# Designing a helical minibinder against a Burkholderiales OB-fold protein

A phenylalanine stands out at this site, sitting beside a leucine in a loop surrounded by charged side chains. The target is a bacterial OB-fold domain-containing protein from Burkholderiales, and the binder was a 69-residue minibinder.

Target sequence: MKRILIAAVLTATAVMAQAQYVGPSTVPATTVKALTEQGKDDQHAVLRGKIVNSVGHERYQFDDGTGQIRIKIDKKLWPAGQPVDASTQVELLGEYDKELFGDSKFKVKQIRIL

Starting binder: NIKYYVATYLYTILYYYVTYKINKKIYKFLAKGGGSEEDLKDLIDDLGDVLKNAKLFEEFIEKVVAALQ

Predicted starting complex, target first:
């Protein structure tokens, strides 16, 4: 009885830990420069850099050393209890929203503090 | 005259591009189920961006047409 309960707890913990994996990704990141020069509309991408300032309406400027891009981050996506500022290195998973005229943006789907 | 042919061509491109972007945004909204307030706010925000950028494109067209004088 106790051994079965311990095994069930460890199994559930492993499943939860797997669902919240925060370790290194094998998916290669791209750069803002590569995305803005060669990216396609609705392209999924991973970016690594810093969120350098707010521009209002859940929009920010993001800089990875190769360029800057406008990003949108829904309020719920921010890591709980961990403030992110202009010095915080982050990894962003999201989708490129390419515009023929005006600013293209990166719609963030997941944030990870590096 | 060439001025009007260029304007017609560029406005045709603008029309199809805007229609493409709007349809894509609406399709993605419907594919998510389309019921959440957060999804609706995201759609409205995206359509606002499409309209703003369409205005910038129209202003570019007007500058190009004016330059053909």

All structures here were predicted, and every change in binding was computed from them rather than measured.

At the start, lysines on binder helix 1 faced the target's Asp41, Asp42, Glu95, Asp97 and Glu99. Acidic residues on helix 2 faced the target's Arg59, Lys72, Lys76, Lys105 and Lys107, and both helices reached the loop carrying Leu100 and Phe101. Each mutant was made from the best design so far, the incumbent, and compared with it. All substitutions were in the binder.

## The Phe101 loop and its charged flanks

Phenylalanine 57 to arginine, on helix 2, ranked worse. The original ring had rested against the target's Leu100 and Phe101, whereas arginine kept only Phe101 and added a hydrogen bond to its backbone. Binder Ile13 and Tyr17 gained contact with Phe101, but binder Asn53 lost its hydrogen bonds to target Glu99 and the Phe101 backbone, which may have outweighed the gains.

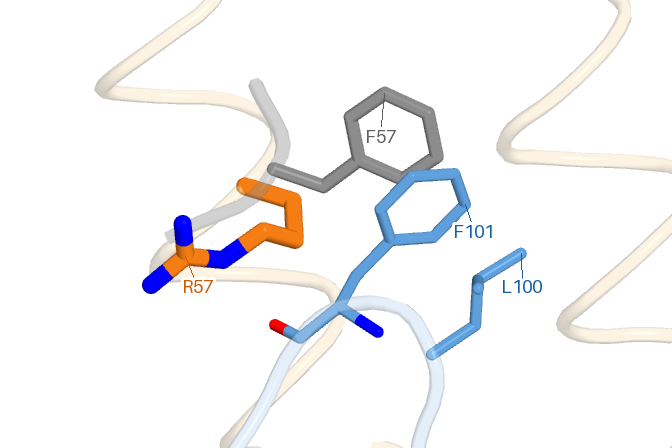
Phenylalanine 57 to arginine, with the old side chain in gray, the new one in orange, and target Leu100 and Phe101 in blue. In every panel, a dashed line is a polar contact in that particular model; the text follows the consensus of the predictions, so the two can differ.

On helix 1, tyrosine 17 to phenylalanine with lysine 25 to proline was predicted to weaken binding greatly. Tyr17 had hydrogen-bonded to the backbone of target Lys98 and Leu100, and Lys25 had formed a salt bridge with target Asp97. The mutant could not be placed reliably, so its contacts are unknown. Proline tends to break helices and is the natural suspect, though it was never tested alone.

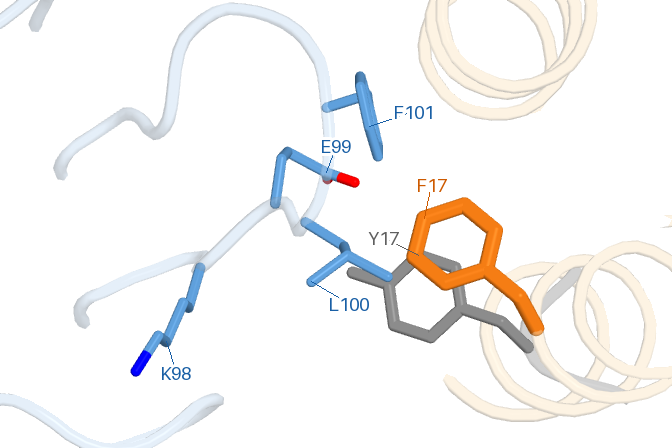
Tyrosine 17 to phenylalanine, with the mutant overlaid on the earlier pose beside target Lys98, Glu99, Leu100 and Phe101.

Aspartate 42 to lysine with lysine 55 to alanine, both on helix 2, left the ranking about level and was not kept. The binder's Asp42 had paired with target Lys72 and Lys107 while lying close to the like-charged Asp74. Lysine paired with Asp74 instead, so this mixed patch seems to offer a partner to either charge. Position 55 had no lasting target contact before or after.

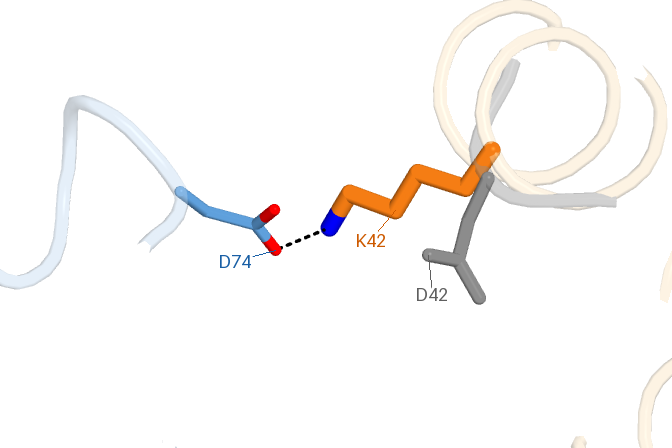
Aspartate 42 to lysine near target Asp74, with the old binder overlaid on the new pose.

Tyrosine 17 to histidine with lysine 25 to tyrosine ranked better and became the incumbent. His17 still lay against target Leu100 but gave up the backbone hydrogen bonds. Tyr25 leaned on target Asp97 and hydrogen-bonded to it, without placing a positive charge near target Lys107 as the lysine had. Binder Lys24 also picked up a salt bridge to Asp97, and binder Tyr20 met target Asp41. Holding Asp97 with less repulsion is a plausible explanation, but neither substitution can take the credit alone.

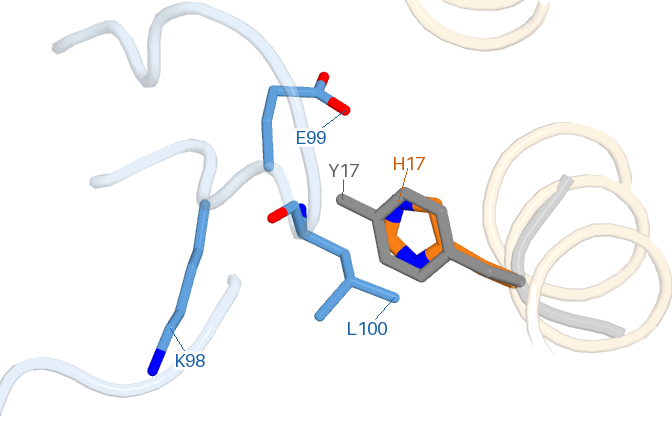
Tyrosine 17 to histidine beside target Lys98, Glu99 and Leu100, with the old binder overlaid on the new pose.

## Helix 2's polar face and the edge of helix 1

Tyrosine 27 to histidine on helix 1, together with aspartate 42 to glutamate, was computed to be roughly neutral. Neither residue at 27 engaged the target steadily. The longer acid at 42 only grazed target Lys107, losing both the attraction to Lys72 and the repulsion from Asp74. Those changes may have cancelled, and the incumbent stayed.

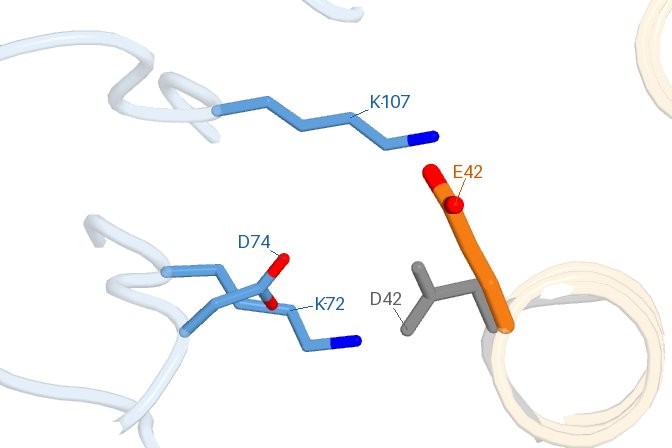
Aspartate 42 to glutamate, shown with target Lys72, Asp74 and Lys107.

Tyrosine 27 to leucine with leucine 30 to alanine made no appreciable difference to predicted binding and was dropped. Both helix 1 positions lacked stable target contacts in either form, which probably explains the tolerance.

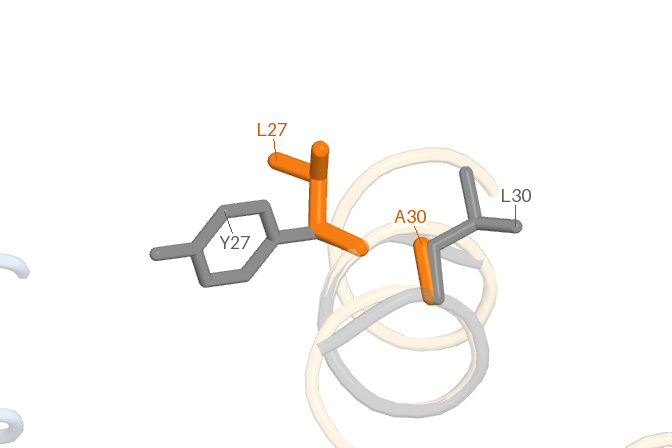
Tyrosine 27 to leucine and leucine 30 to alanine, with the old binder overlaid on the new pose and no target residue near enough to draw.

Aspartate 42 to asparagine with asparagine 53 to arginine, both on helix 2, was predicted to strengthen binding, and both were carried forward. An amide can donate and accept hydrogen bonds, and Asn42 bonded to target Lys72 and Asp74 alike. Arg53 replaced a hydrogen bond to target Glu99 with a salt bridge and reached the backbone of Phe101 and Asp103, although it came near the positive Lys105. Binder Lys21, Asp45 and Asp46 lost salt bridges to target Asp41, Lys72 and Lys105, respectively. Either substitution, or both, could have paid for those losses.

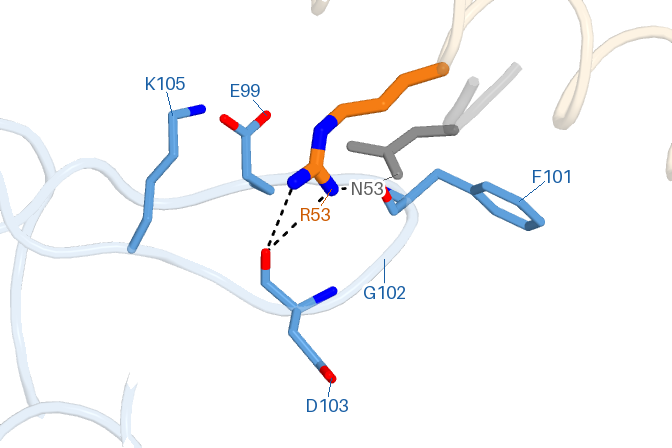
Asparagine 53 to arginine among target Glu99, Phe101, Gly102, Asp103 and Lys105.

## The stretch from Asp97 to Lys105

Lysine 21 to isoleucine, on helix 1, ranked far worse. Lys21 had bridged the target's Asp97 and Glu99 while hydrogen-bonding to the backbone of Lys98. A short, branched hydrocarbon can do none of that, and no dependable pose emerged. Since this substitution came alone, it suggests that Lys21 anchored the interface.

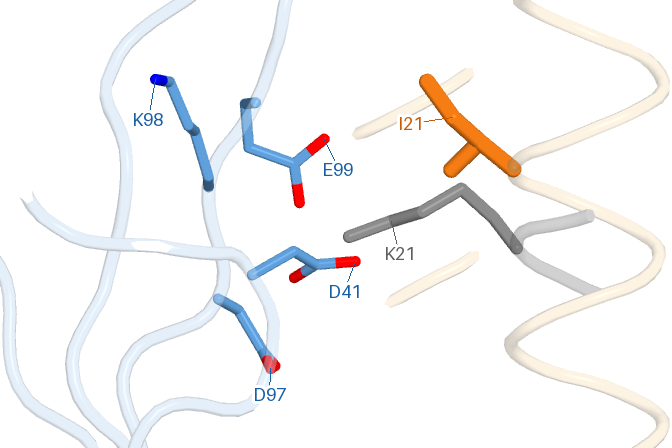
Lysine 21 to isoleucine, shown with target Asp41, Asp97, Lys98 and Glu99.

Phenylalanine 57 to arginine, tried on the current incumbent, was computed to be favorable and was kept. Arg57 again retained contact with target Phe101 and gave up Leu100. Binder Leu14 and His17 now closed against Phe101, while binder Leu56 and Phe60 let go of it. The same substitution had ranked worse in the starting design, where Asn53 lost its hydrogen bonds to the loop. Here Arg53 kept its hold, which may explain the reversal, although positions 17, 25 and 42 also differed.

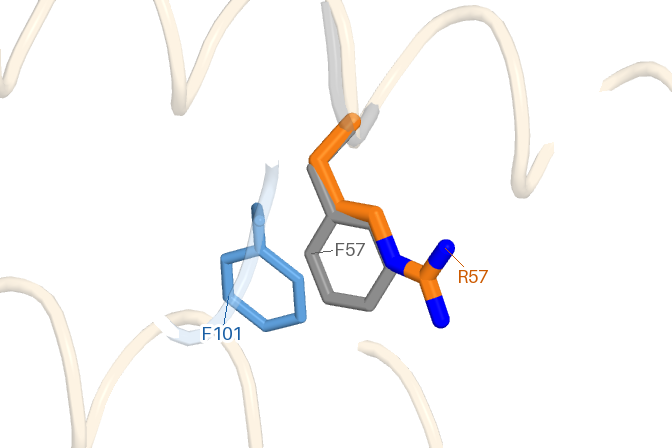
Phenylalanine 57 to arginine beside target Phe101, with the old binder overlaid on the new pose.

Tyrosine 25 to isoleucine with arginine 53 to leucine was predicted to weaken binding sharply. Neither aliphatic side chain could reproduce the polar bonds from Tyr25 to target Asp97, or from Arg53 to target Glu99 and the loop backbone. That loss is a likely cause, but the bound arrangement was too uncertain to inspect, and the two effects cannot be separated.

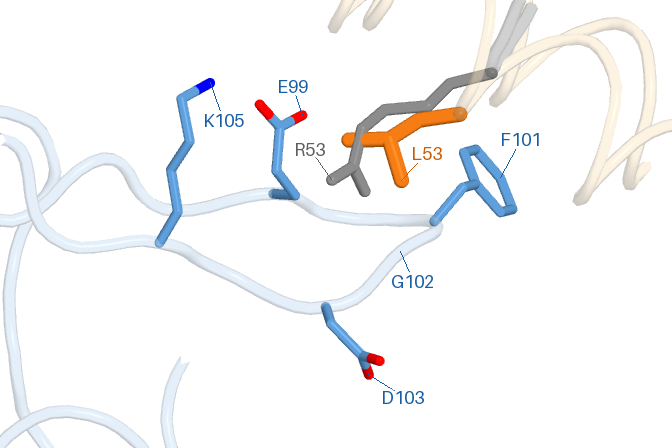
Arginine 53 to leucine, shown with target Glu99, Phe101, Gly102, Asp103 and Lys105.

A mutant combining lysine 24 to arginine on helix 1 with arginine 53 to lysine ranked about the same, leaving the incumbent in place. Lys24 had paired with target Asp41, Asp42 and Asp97, while Arg24 kept only Asp42. Lys53 lay along target Glu99 and Gly102 and still bonded to the Asp103 backbone, but made no salt bridge. Binder Lys21 also lost Glu99, which binder His17 now engaged. Preserving the positive charges may have mattered more than their exact pairings.

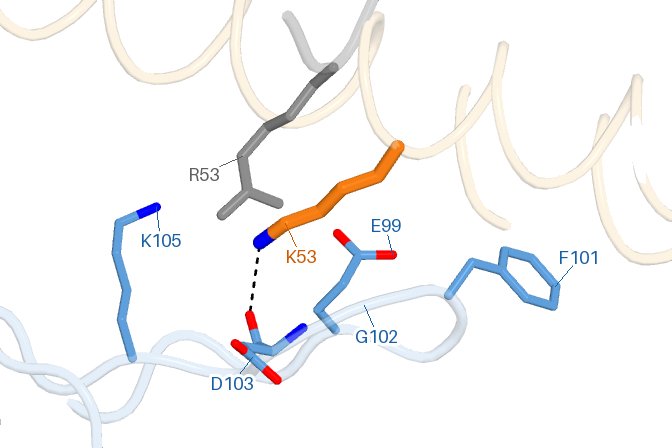
Arginine 53 to lysine, shown with target Glu99, Phe101, Gly102, Asp103 and Lys105.

Along helix 2, aspartate 49 to glutamine with arginine 53 to glutamate was computed to be strongly unfavorable. Gln49 lost the salt bridge to target Lys105 and found no steady replacement, and Glu53 merely brushed target Gly102. An acid at 53 was probably a poor match for the target's Glu99 and Asp103, though the loss at 49 may have contributed. A new hydrogen bond from binder Arg57 to the Phe101 backbone did not compensate.

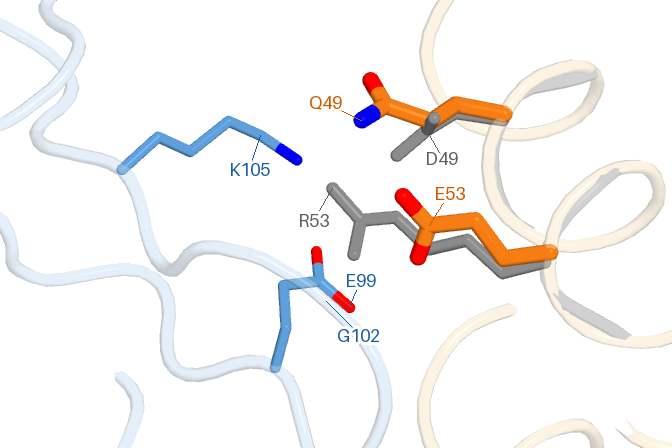
Arginine 53 to glutamate and aspartate 49 to glutamine near target Glu99, Gly102 and Lys105, with the old binder overlaid on the new pose.

## Position 14 and the acids of helix 2

Leucine 14 to tyrosine, on helix 1, ranked much worse. Both side chains touched target Phe101, but with tyrosine present, binder His17 no longer did. Farther away, binder Glu38 gained a salt bridge to target Lys76. The larger ring may have disturbed the fit around Phe101, but the contacts do not explain so large a drop.

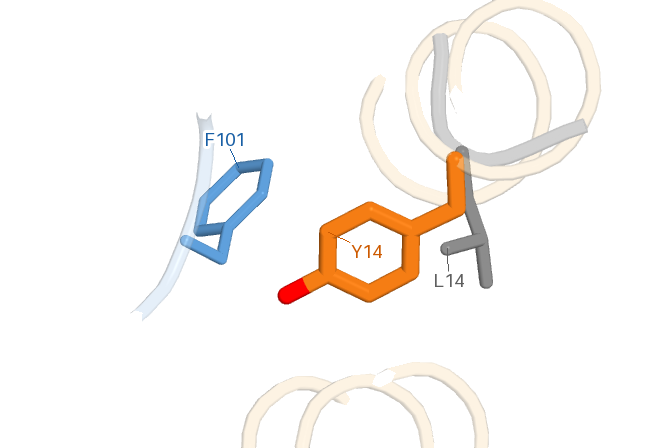
Leucine 14 to tyrosine beside target Phe101.

Leucine 14 to glutamate, paired with glutamate 38 to aspartate on helix 2, was predicted to weaken binding severely. Glu14 made no steady contact, and binder His17 and Arg53 also lost their interactions with target Phe101. Asp38 escaped the target's acidic Glu58 and Asp74 and paired with Lys76, which looks helpful in isolation. The likelier problem was therefore a charge replacing hydrocarbon next to Phe101, though no mutant isolated it.

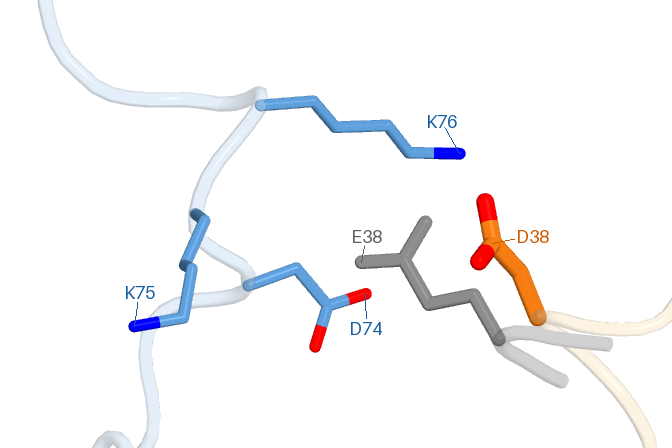
Glutamate 38 to aspartate near target Asp74, Lys75 and Lys76.

Leucine 14 to isoleucine with aspartate 45 to methionine, on helix 2, was computed to be unfavorable. Ile14 still met target Phe101. Asp45 had only skimmed target Arg59, whereas Met45 settled against target His57, and binder Arg53 lost its salt bridge to Glu99. That loss or the different branching at 14 could have been responsible.

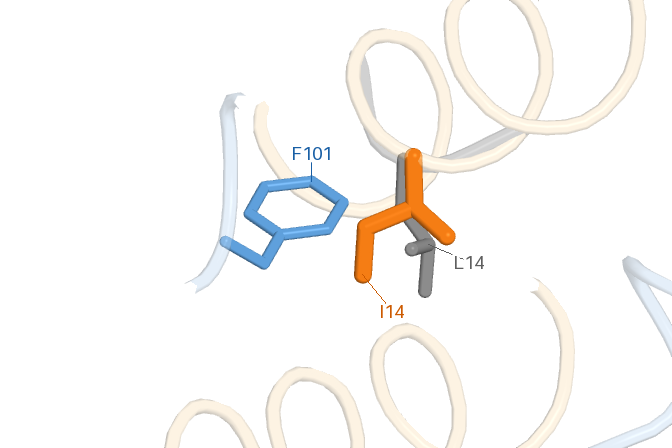
Leucine 14 to isoleucine beside target Phe101, with the old binder overlaid on the new pose.

With aspartate 46 to glutamine and aspartate 49 to threonine on helix 2, the design ranked far worse. The aspartates had paired with target Lys107 and Lys105, respectively, despite lying near the acidic Asp97 and Glu99. Gln46 had no persistent partner, Thr49 scarcely reached target Arg59, and binder Arg53 lost its bond to the Phe101 backbone. Together, the salt bridges were apparently worth more than the repulsion they brought.

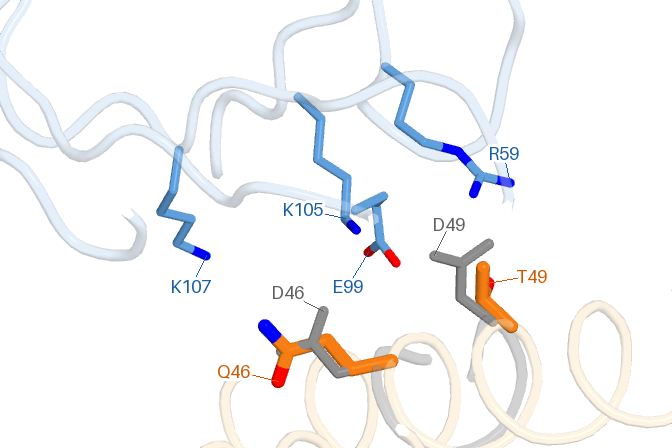
Aspartate 49 to threonine and aspartate 46 to glutamine, shown with target Arg59, Glu99, Lys105 and Lys107.

## The whole interface

The best design carried tyrosine 17 to histidine, lysine 25 to tyrosine, aspartate 42 to asparagine, asparagine 53 to arginine and phenylalanine 57 to arginine. It ranked far better than the start, and its interface was predicted with confidence.

Final binder: NIKYYVATYLYTILYYHVTYKINKYIYKFLAKGGGSEEDLKNLIDDLGDVLKRAKLREEFIEKVVAALQ

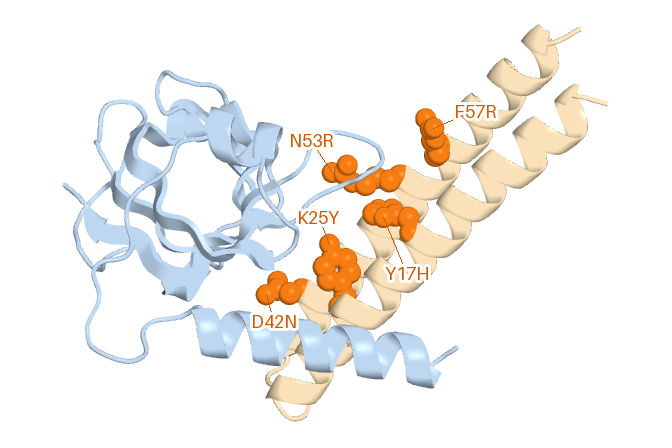
The final complex, with the target in pale blue, the binder in pale orange, and side chains that differ from the start as orange spheres.

The predictions favored a binder that surrounded target Phe101 with Leu14, His17 and Arg57, and held the same loop with a long positive side chain at 53. Arg57 helped only after other positions had changed. Along helix 1, the favored design offered the target's acidic patch Lys21, positive charges at 24 and 28 (the latter never varied), and a hydrogen-bonding tyrosine at 25. On helix 2, it kept acids at 46 and 49 for target Lys107 and Lys105, with a neutral amide at 42 between target Lys72 and Asp74.

Binder positions 27, 30 and 55 appeared tolerant. The predictions argued directly against isoleucine at 21 and tyrosine at 14. On the less certain evidence of paired substitutions, they also disfavored other replacements of Leu14, proline or isoleucine at 25, an aliphatic or acidic residue at 53, and neutralizing 46 and 49 together.